# Antibody substitutions against a Shewanella DUF413 domain-containing protein

Target sequence: MSNLKFRLSASHFYDDANFPRGFNRCGEFTRVQAELLTLYGLNMRALAAGMLLAENEEEQHFINVVNGIEAANTLIEFTWLKYMSLVTTPKRFFSLSGERNLSKQPALMPSSEY

Starting antibody Fv (chains H: and L:, each numbered sequentially; unprefixed residues are the target's): VH: QVQLQQSGAELVKPGASVKLSCKASGYTFTSSPMYWVKQRPGQGLEWIGEIYPSSGNTNFNEKFKSKATLTVDKSSSTAYMQLSSLTSEDSAVYYCTRPPPGDYWGQGTLVTVSA VL: DIQMTQSPASLSVSVGETVTITCRASENILNRLAWYQQKQGKSPQLLVYATDKLEDGVPSRFSGSGSGTQYSLKINSLQSEDFGSYYCQHRLVVPATFGGGTKLEIK

Computed backbone of the complex, before any changes:
Amino acid sequence: MSNLKFRLSASHFYDDANFPRGFNRCGEFTRVQAELLTLYGLNMRALAAGMLLAENEEEQHFINVVNGIEAANTLIEFTWLKYMSLVTTPKRFFSLSGERNLSKQPALMPSSEY
Amino acid sequence: QVQLQQSGAELVKPGASVKLSCKASGYTFTSSPMYWVKQRPGQGLEWIGEIYPSSGNTNFNEKFKSKATLTVDKSSSTAYMQLSSLTSEDSAVYYCTRPPPGDYWGQGTLVTVSA
Amino acid sequence: DIQMTQSPASLSVSVGETVTITCRASENILNRLAWYQQKQGKSPQLLVYATDKLEDGVPSRFSGSGSGTQYSLKINSLQSEDFGSYYCQHRLVVPATFGGGTKLEIK
């Protein structure tokens, strides 16, 4: 049983400022990726910030990936890197599809710096 | 001091297999993955794959997935790469390398495939 | 796989000159880019990781920059020991592919 050893977060992770329709309906994440962010995102953020120590090889590898030391090789790692790229990039307003730019005013970026 | 000591040069015939070794010392072997890199004479670097010594988990460049097999022996702190069904395209220097902290490379193992 | 395109393929320069080597990724690699130096007959050595972080012991005349898909390695005031080959590598996802290399030769 080679299940995910990454610890499930104590509560769900949301980012309404950057994703007002949620992760699943923004056009940037697959359904599985959006679920991973929701279920594991608080622990992803805590590990990335050094506020949570790794308890296993998968979590330690995640920290190394966030710090640019090792290449991502799991869906959790790629999902978090994509999340960070989206929330740290200045927003652009597009009339394409519309799913990324539903915010009516600039929101403060989440405190999600590595 | 960290060292990655690789096995000696190999002269092999097409169709054979060869097993290369990379003995690690000076750090905790299970604290870092081991990468393998190919360099054909006068050419650039190709990432082959990686192995995590604690779990044995591997990831490969798809180009090498059927060519290379990666294993470790934790008791001897040694990583192995077996290359199968050798052709002249497999003639190269092969490196083992440990990513940061402290980037370390083995001295390389020359494999020559000659009819 | 992410393709890394490195330029120039070779460069002939004099000691004391400033050199810039570029690397383009086929997709955004989120600053996960490393630079290596390989001297003739030696193993590669890491110079820079995460775009602009110098590995311990690397002279300050080396610097990295870039973002997204475009990255550069700059060598200020080239020294005789800097001649050799230079490679970029992304470290975003496996496989962590290398660029094709830049051979830096003395003029």
């Amino acid at each position: 049983m080679s299940n995910l050893k990454f610890r499930l977060s104590a509560s769900h992770f949301y980012d309404d400022a950057n994703f007002p329709r949620g992760f699943n309906r923004c056009g940037e994440f697959t359904r599985v990726q959006a679920e991973l962010l929701t279920l594991y995102g608080l622990n992803m953020r805590a590990l990335a910030a050094g506020m949570l120590l790794a308890e296993n090889e998968e979590e330690q590898h995640f920290i190394n990936v966030v710090n640019g030391i090792e290449a991502a090789n799991t869906l959790i790692e790629f999902t978090w890197l994509k999340y960070m790229s989206l929330v740290t990039t200045p927003k652009r307003f597009f009339s394409l599809s519309g799913e990324r730019n539903l915010s009516k005013q600039p929101a403060l970026m989440p405190s999600s710096e590595y | 001091q960290v060292q990655l000591q690789q096995s000696g040069a190999e002269l092999v015939k097409p169709g054979a297999s060869v097993k290369l070794s990379c003995k690690a010392s000076g750090y905790t072997f299970t604290s870092s993955p081991m990468y393998w890199v190919k360099q054909r004479p006068g050419q650039g670097l190709e990432w082959i794959g990686e192995i995590y010594p604690s779990s044995g988990n591997t990831n490969f460049n798809e180009k090498f997935k059927s060519k290379a097999t990666l294993t470790v022996d934790k008791s001897s702190s040694t990583a192995y790469m077996q290359l199968s069904s050798l052709t002249s395209e497999d003639s190269a220097v092969y490196y083992c390398t440990r990513p940061p902290p402290g980037d370390y490379w083995g001295q390389g193992t020359l494999v020559t495939v000659s009819a | 796989d992410i393709q890394m395109t490195q330029s120039p393929a070779s460069l002939s320069v004099s000691v004391g000159e400033t050199v810039t080597i570029t690397c383009r990724a086929s997709e955004n690699i989120l600053n996960r880019l490393a630079w290596y130096q390989q001297k003739q007959g030696k193993s590669p050595q890491l110079l820079v990781y995460a775009t602009d972080k110098l590995e311990d012991g690397v002279p300050s005349r080396f610097s990295g920059s870039g973002s997204g898909t475009q990255y550069s390695l700059k060598i200020n005031s080239l020294q005789s020991e800097d001649f050799g080959s230079y490679y970029c590598q992304h470290r975003l996802v496996v496989p962590a592919t290398f660029g094709g290399g830049t051979k830096l030769e003395i003029k």

Every structure and binding effect described here is predicted by computation, not measured.

## Asparagine in place of L:Arg91

L:Arg91, in CDR-L3, hydrogen-bonds to the backbone of Ile69 in a target loop. How does a candidate with asparagine here compare with the starting design, the running best?

Result: It is predicted to bind far more weakly, and no reliable pose emerges. Asparagine is probably too short to reach that backbone.

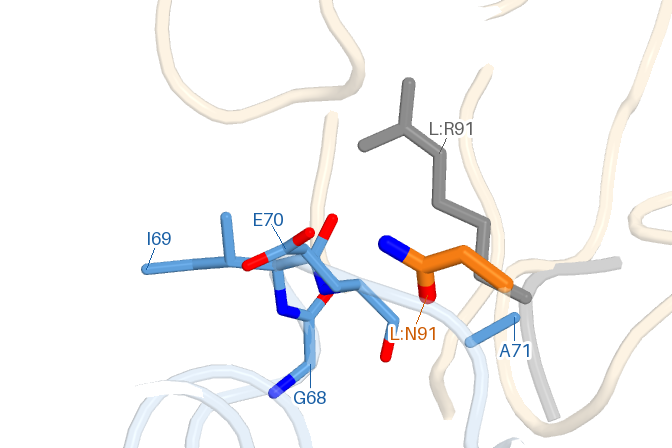
Asparagine replacing L:Arg91 near Gly68 to Ala71, overlaid on the earlier pose, with the old side chain gray, the new one orange and target residues blue. Throughout, dashed lines are the polar contacts of just the one model drawn; a bond that most other predictions lack is treated as absent in the text.

## Tyrosine in place of L:Arg32

L:Arg32, in CDR-L1, hydrogen-bonds to the backbone of Val65 and Val66 and rests against Gly68. Which binds more strongly, the tyrosine candidate or the running best?

Result: The running best, by prediction. The candidate's placement is uncertain. Arginine can donate hydrogen bonds to several carbonyls at a helix end, which tyrosine probably cannot match.

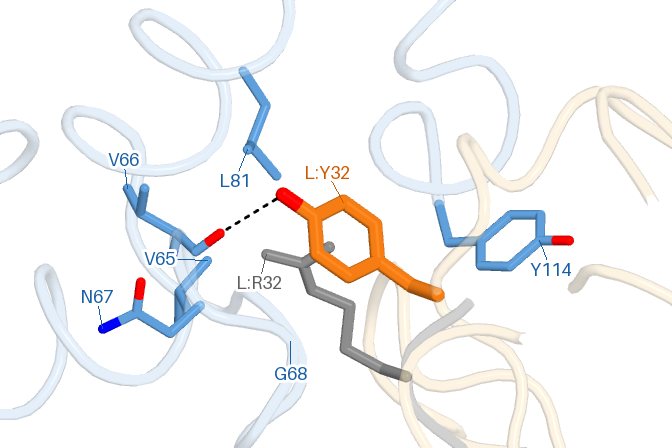
Tyrosine replacing L:Arg32, with Val65 to Gly68 and Leu81.

## Histidine in place of H:Tyr52

H:Tyr52, in CDR-H2, lies against Glu57 and His61 and hydrogen-bonds to His61, Glu70 and Asn73. Would histidine leave binding unaffected?

Result: Yes, predicted binding is essentially unchanged, and tyrosine stays for now. Histidine keeps only the Asn73 bond, suggesting that the other contacts add little.

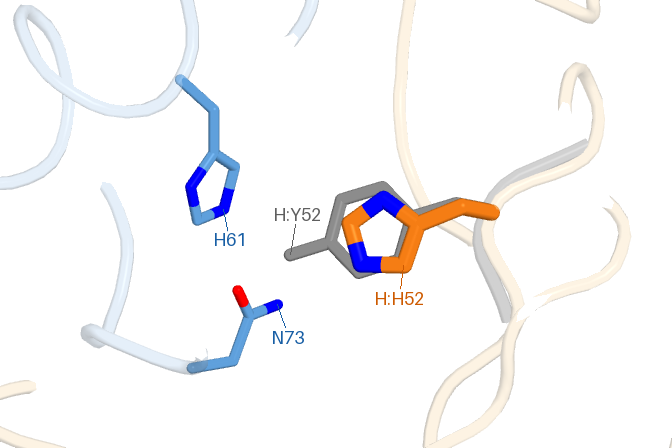
Histidine replacing H:Tyr52 near His61 and Asn73, with the old binder overlaid on the new pose.

## Threonine in place of H:Pro99

H:Pro99, in CDR-H3, only grazes Ile69 and Glu70. Would you keep or drop a threonine substitution?

Result: Keep it; predicted binding improves, making this the running best. Threonine grazes the same residues, so contacts do not explain the gain. Removing proline's constraint may let the loop settle better.

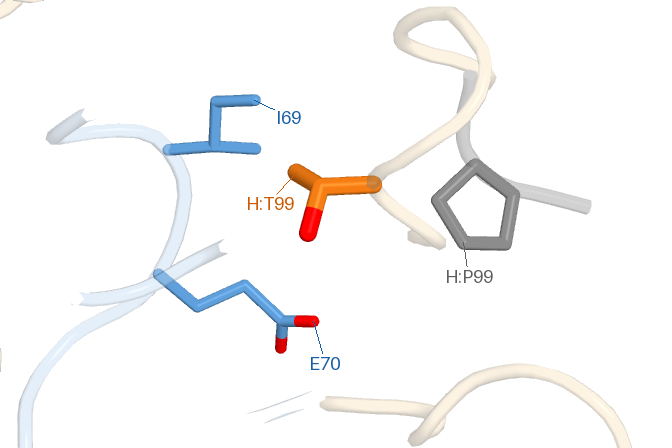
Threonine replacing H:Pro99, with Ile69 and Glu70.

## Lysine in place of H:Tyr52, methionine in place of L:Leu30

H:Tyr52 now hydrogen-bonds to His61 and Asn73, while L:Leu30, in CDR-L1, leans on the helical residues Leu81 and Ser85. How does this double substitution compare with the running best?

Result: It is predicted to bind far more tightly, and both substitutions carry forward. H:Lys52 bonds to Asn73, L:Met30 meets Ser85 and Pro106, and H:Pro33 shifts from Glu70 to His61. Lysine's charge may suit nearby Glu57 and Glu70, and flexible methionine may fit the surface better, but neither can be credited alone.

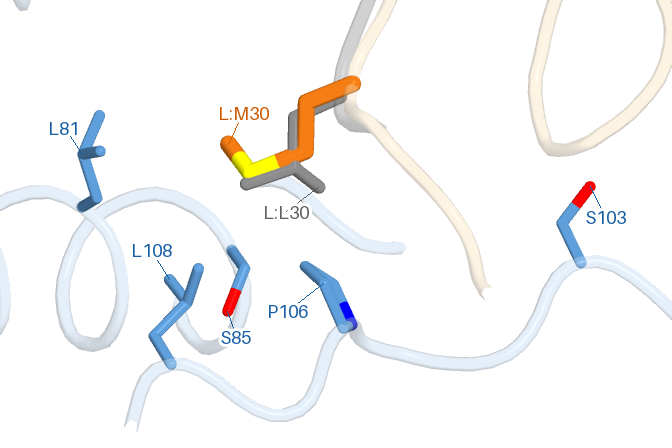
Methionine replacing L:Leu30, with Leu81, Ser85, Pro106 and Leu108.

## Histidine in place of L:Ala50

L:Ala50, in CDR-L2, just brushes Asn67 and Gly68. Which ranks higher, histidine or the running best?

Result: Neither; they look equivalent in the predictions, and alanine stays. The ring sits against both residues, but this small polar patch apparently offers little reward for covering it.

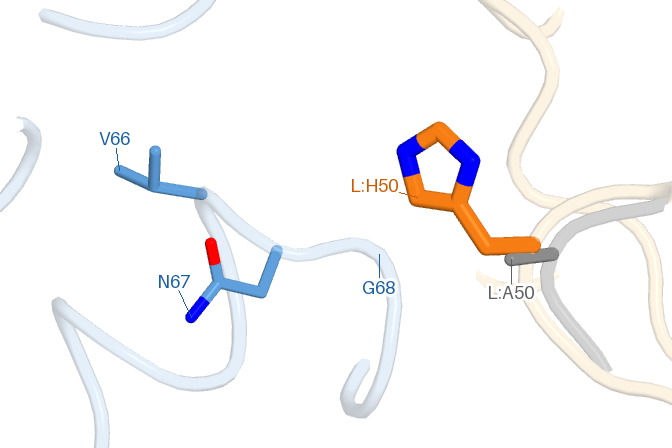
Histidine replacing L:Ala50, with Val66, Asn67 and Gly68.

## Proline in place of H:Lys52, alanine in place of L:Arg91

H:Lys52 bonds to Asn73, while L:Arg91 bonds to the Ile69 backbone and touches Ala71. Is binding indifferent to this pair of substitutions?

Result: No, it is predicted to drop sharply, with no dependable pose. Neither new side chain can donate a hydrogen bond. Losing the arginine may be enough, given the asparagine candidate, but proline's share is unknown.

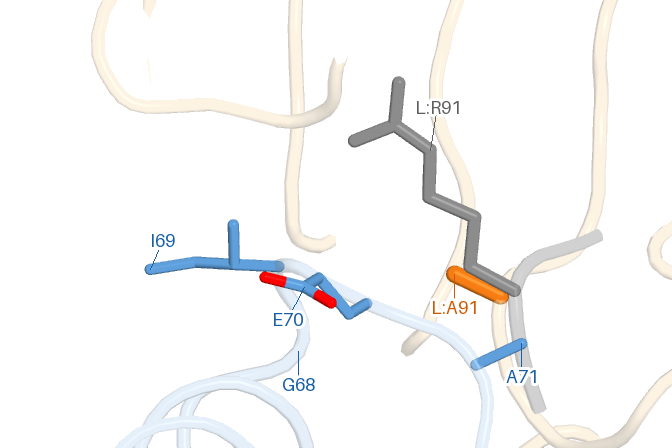
Alanine replacing L:Arg91, with Gly68 to Ala71.

## Glycine in place of L:Arg91

This substitution alone removes the side chain that holds the Ile69 backbone and touches Ala71. Keep it or drop it?

Result: Drop it; predicted binding suffers badly. Glycine only skims Val65 and the loop. L:Val94 loses its backbone bond to Ala72, L:Val93 leaves Phe78, and H:Glu50 gains a bond to His61 but approaches the like-charged Glu70. The arginine appears to position the whole of CDR-L3.

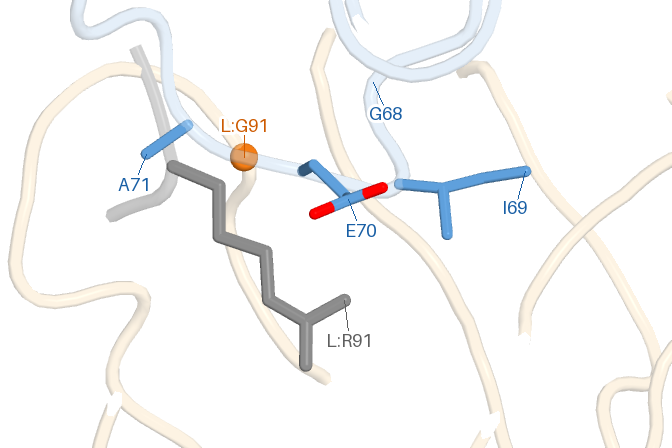
Glycine replacing L:Arg91, with Gly68 to Ala71.

## Aspartate in place of H:Glu50, lysine in place of L:Tyr49

H:Glu50, in CDR-H2, hydrogen-bonds to Asn73, and the framework residue L:Tyr49 covers Ile69. How does this candidate compare with the running best?

Result: It is expected to bind more weakly. The shorter aspartate hardly reaches Asn73, and lysine finds no stable target contact. Either the lost bond or the lost hydrophobic cover could be responsible.

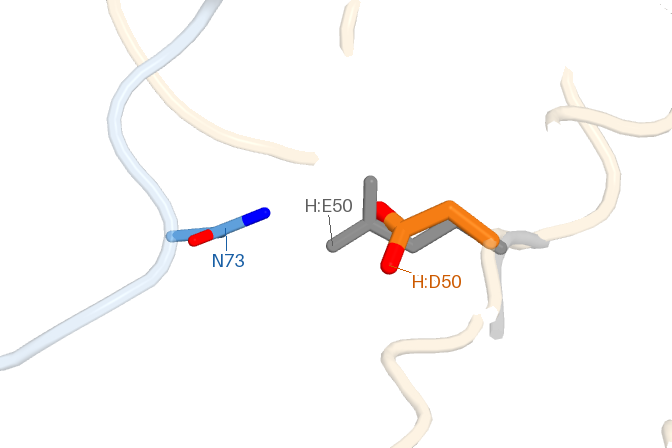
Aspartate replacing H:Glu50, with Asn73.

## Methionine in place of H:Pro100

H:Pro100, in CDR-H3, sits against Ile69 and Glu70. Does the methionine candidate or the running best bind more strongly?

Result: They are predicted to be about level, so proline stays. Methionine keeps both contacts and reaches Asn64, but the cost of ordering a flexible chain may offset that gain.

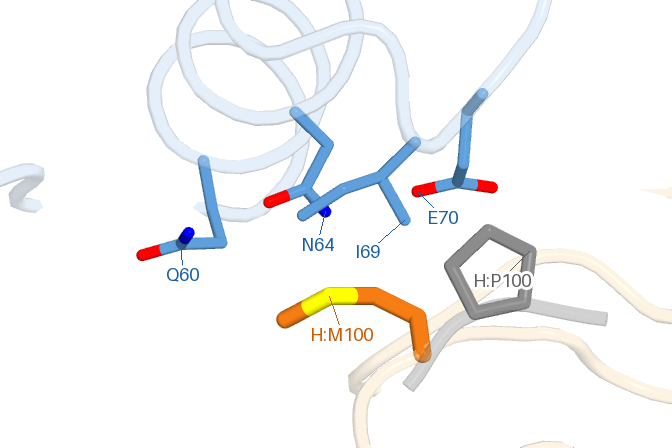
Methionine replacing H:Pro100, with Gln60, Asn64, Ile69 and Glu70.

## Asparagine in place of L:Glu27

L:Glu27, in CDR-L1, touches Ala107 and hydrogen-bonds to its backbone. Is it true that asparagine would leave binding unaffected?

Result: Yes, computed binding hardly moves, and glutamate is retained. Asparagine makes only glancing contact with Ala107, so this peripheral bond seems dispensable.

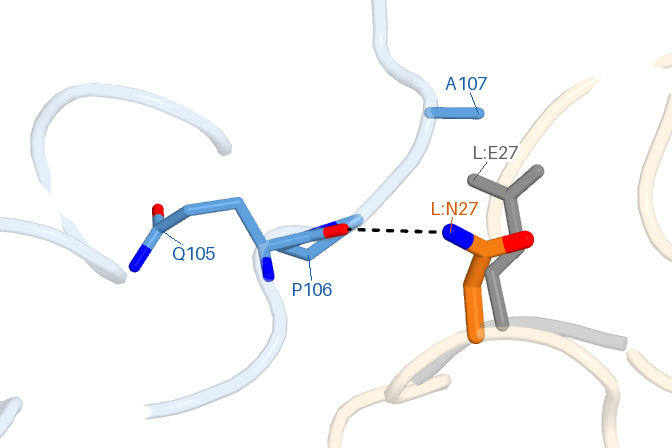
Asparagine replacing L:Glu27, with Gln105, Pro106 and Ala107.

## Aspartate in place of H:Tyr35, proline in place of L:Val93

H:Tyr35, in CDR-H1, hydrogen-bonds to Glu70, and L:Val93, in CDR-L3, nestles against Phe78 and Leu108. Would you keep this pair?

Result: Drop it; predicted binding is far worse, and the pose is unresolved. Aspartate could repel Glu70, and proline could distort the stretch of backbone that bonds to Ala72. Their effects cannot be separated.

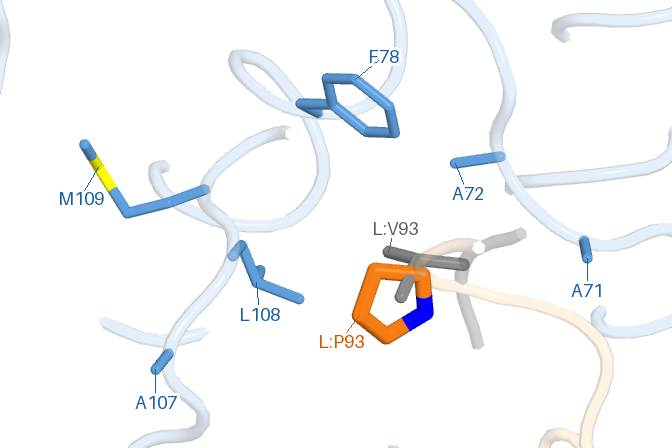
Proline replacing L:Val93 near Ala72, Phe78 and Leu108, overlaid on the earlier pose.

## Phenylalanine in place of L:Leu92, isoleucine in place of L:Ala96

In CDR-L3, L:Leu92 shares a backbone hydrogen bond with Ala72 and touches Pro106 and Leu108, while L:Ala96 grazes Ala71. How does the bulkier candidate compare?

Result: It is predicted to bind much as the running best does, and is not adopted. Phenylalanine preserves the backbone bond but trades its other contacts for Leu81, and isoleucine presses on Ala71. Elsewhere, L:Met30 swaps Pro106 for Leu81, H:Pro33 leaves His61 and L:Tyr49 leaves Ile69. Gains and losses may cancel.

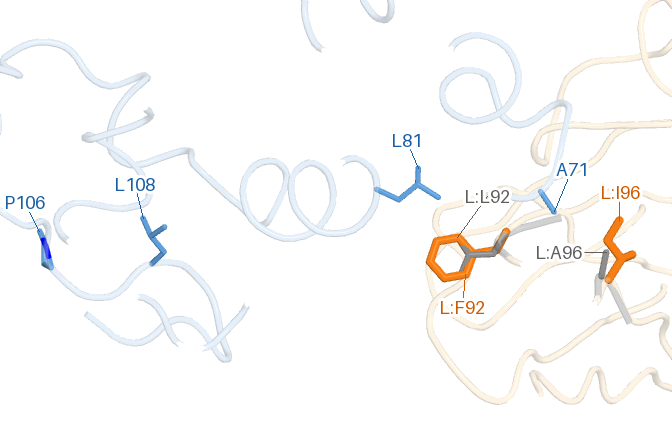
Phenylalanine replacing L:Leu92 and isoleucine replacing L:Ala96, with Ala71, Leu81, Pro106 and Leu108.

## Tyrosine in place of H:Pro100

H:Pro100 still rests on Ile69 and Glu70. Which binds more strongly, a candidate with tyrosine there or the running best?

Result: The candidate is predicted to be stronger and becomes the running best. Tyrosine keeps both contacts and extends to Gln60 and Asn64 on the helix. H:Thr99 also settles against Ile69, and L:Met30 moves from Pro106 to Leu81. A broad, rigid ring probably spans helix and loop better than methionine does.

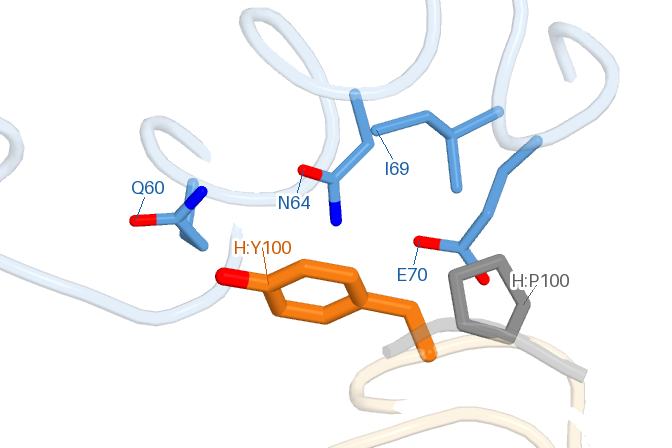
Tyrosine replacing H:Pro100, with Gln60, Asn64, Ile69 and Glu70.

## Tyrosine in place of L:Met30

L:Met30 now lies along Leu81, Met84 and Ser85. Would tyrosine leave binding unaffected?

Result: No, predicted binding falls steeply, so methionine stays. Tyrosine keeps Ser85 and gains Leu108 but loses Leu81 and Met84. Its ring seems to fit poorly on a helix face that accepts leucine and methionine.

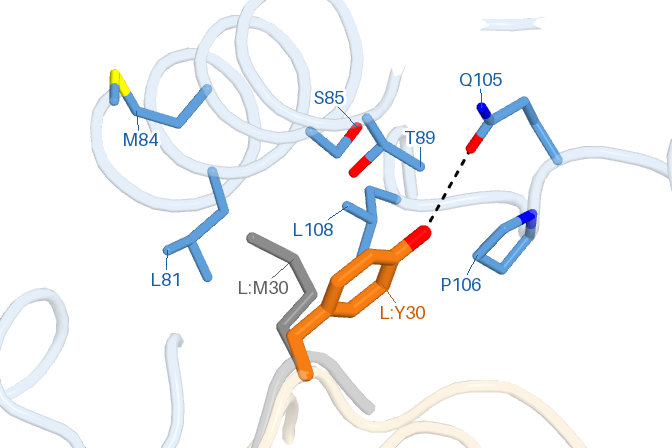
Tyrosine replacing L:Met30, with Leu81, Met84, Ser85 and Leu108.

## What this target wants from a binder

The best design overall carries H:Lys52, H:Thr99, H:Tyr100 and L:Met30. It is predicted to bind far better than the starting design, with a confidently modelled interface.

Its sequence: VH: QVQLQQSGAELVKPGASVKLSCKASGYTFTSSPMYWVKQRPGQGLEWIGEIKPSSGNTNFNEKFKSKATLTVDKSSSTAYMQLSSLTSEDSAVYYCTRTYPGDYWGQGTLVTVSA VL: DIQMTQSPASLSVSVGETVTITCRASENIMNRLAWYQQKQGKSPQLLVYATDKLEDGVPSRFSGSGSGTQYSLKINSLQSEDFGSYYCQHRLVVPATFGGGTKLEIK

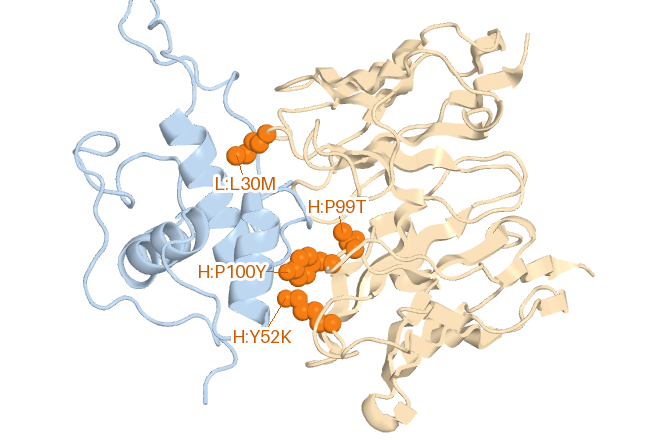
The whole final complex, with the target pale blue, the binder pale orange and the side chains that differ from the start as orange spheres.

The predictions favor gripping the target's backbone where the helix runs into the Gly68 to Thr74 loop. Long hydrogen-bond donors suit this job, with L:Arg32 reaching Val65 and Val66 and L:Arg91 reaching Ile69. The backbones of L:Leu92 and L:Val94 add bonds to Ala72.

Around that core, they favor an aromatic ring at H:100 across Gln60, Asn64, Ile69 and Glu70, threonine over proline at H:99, and an aliphatic chain at L:30 against the Leu81 helix. Lysine at H:52, H:Glu50, H:Tyr35, L:Tyr49 and L:Val93 also look worth keeping, though the evidence for each comes from paired substitutions.

The changes to avoid, by these predictions, are shortening L:Arg91, putting tyrosine at L:30 or L:32, and, less certainly, placing an acid near Glu70 or proline at L:93. Extra contact alone, as with histidine at L:50 or methionine at H:100, brings no clear predicted gain.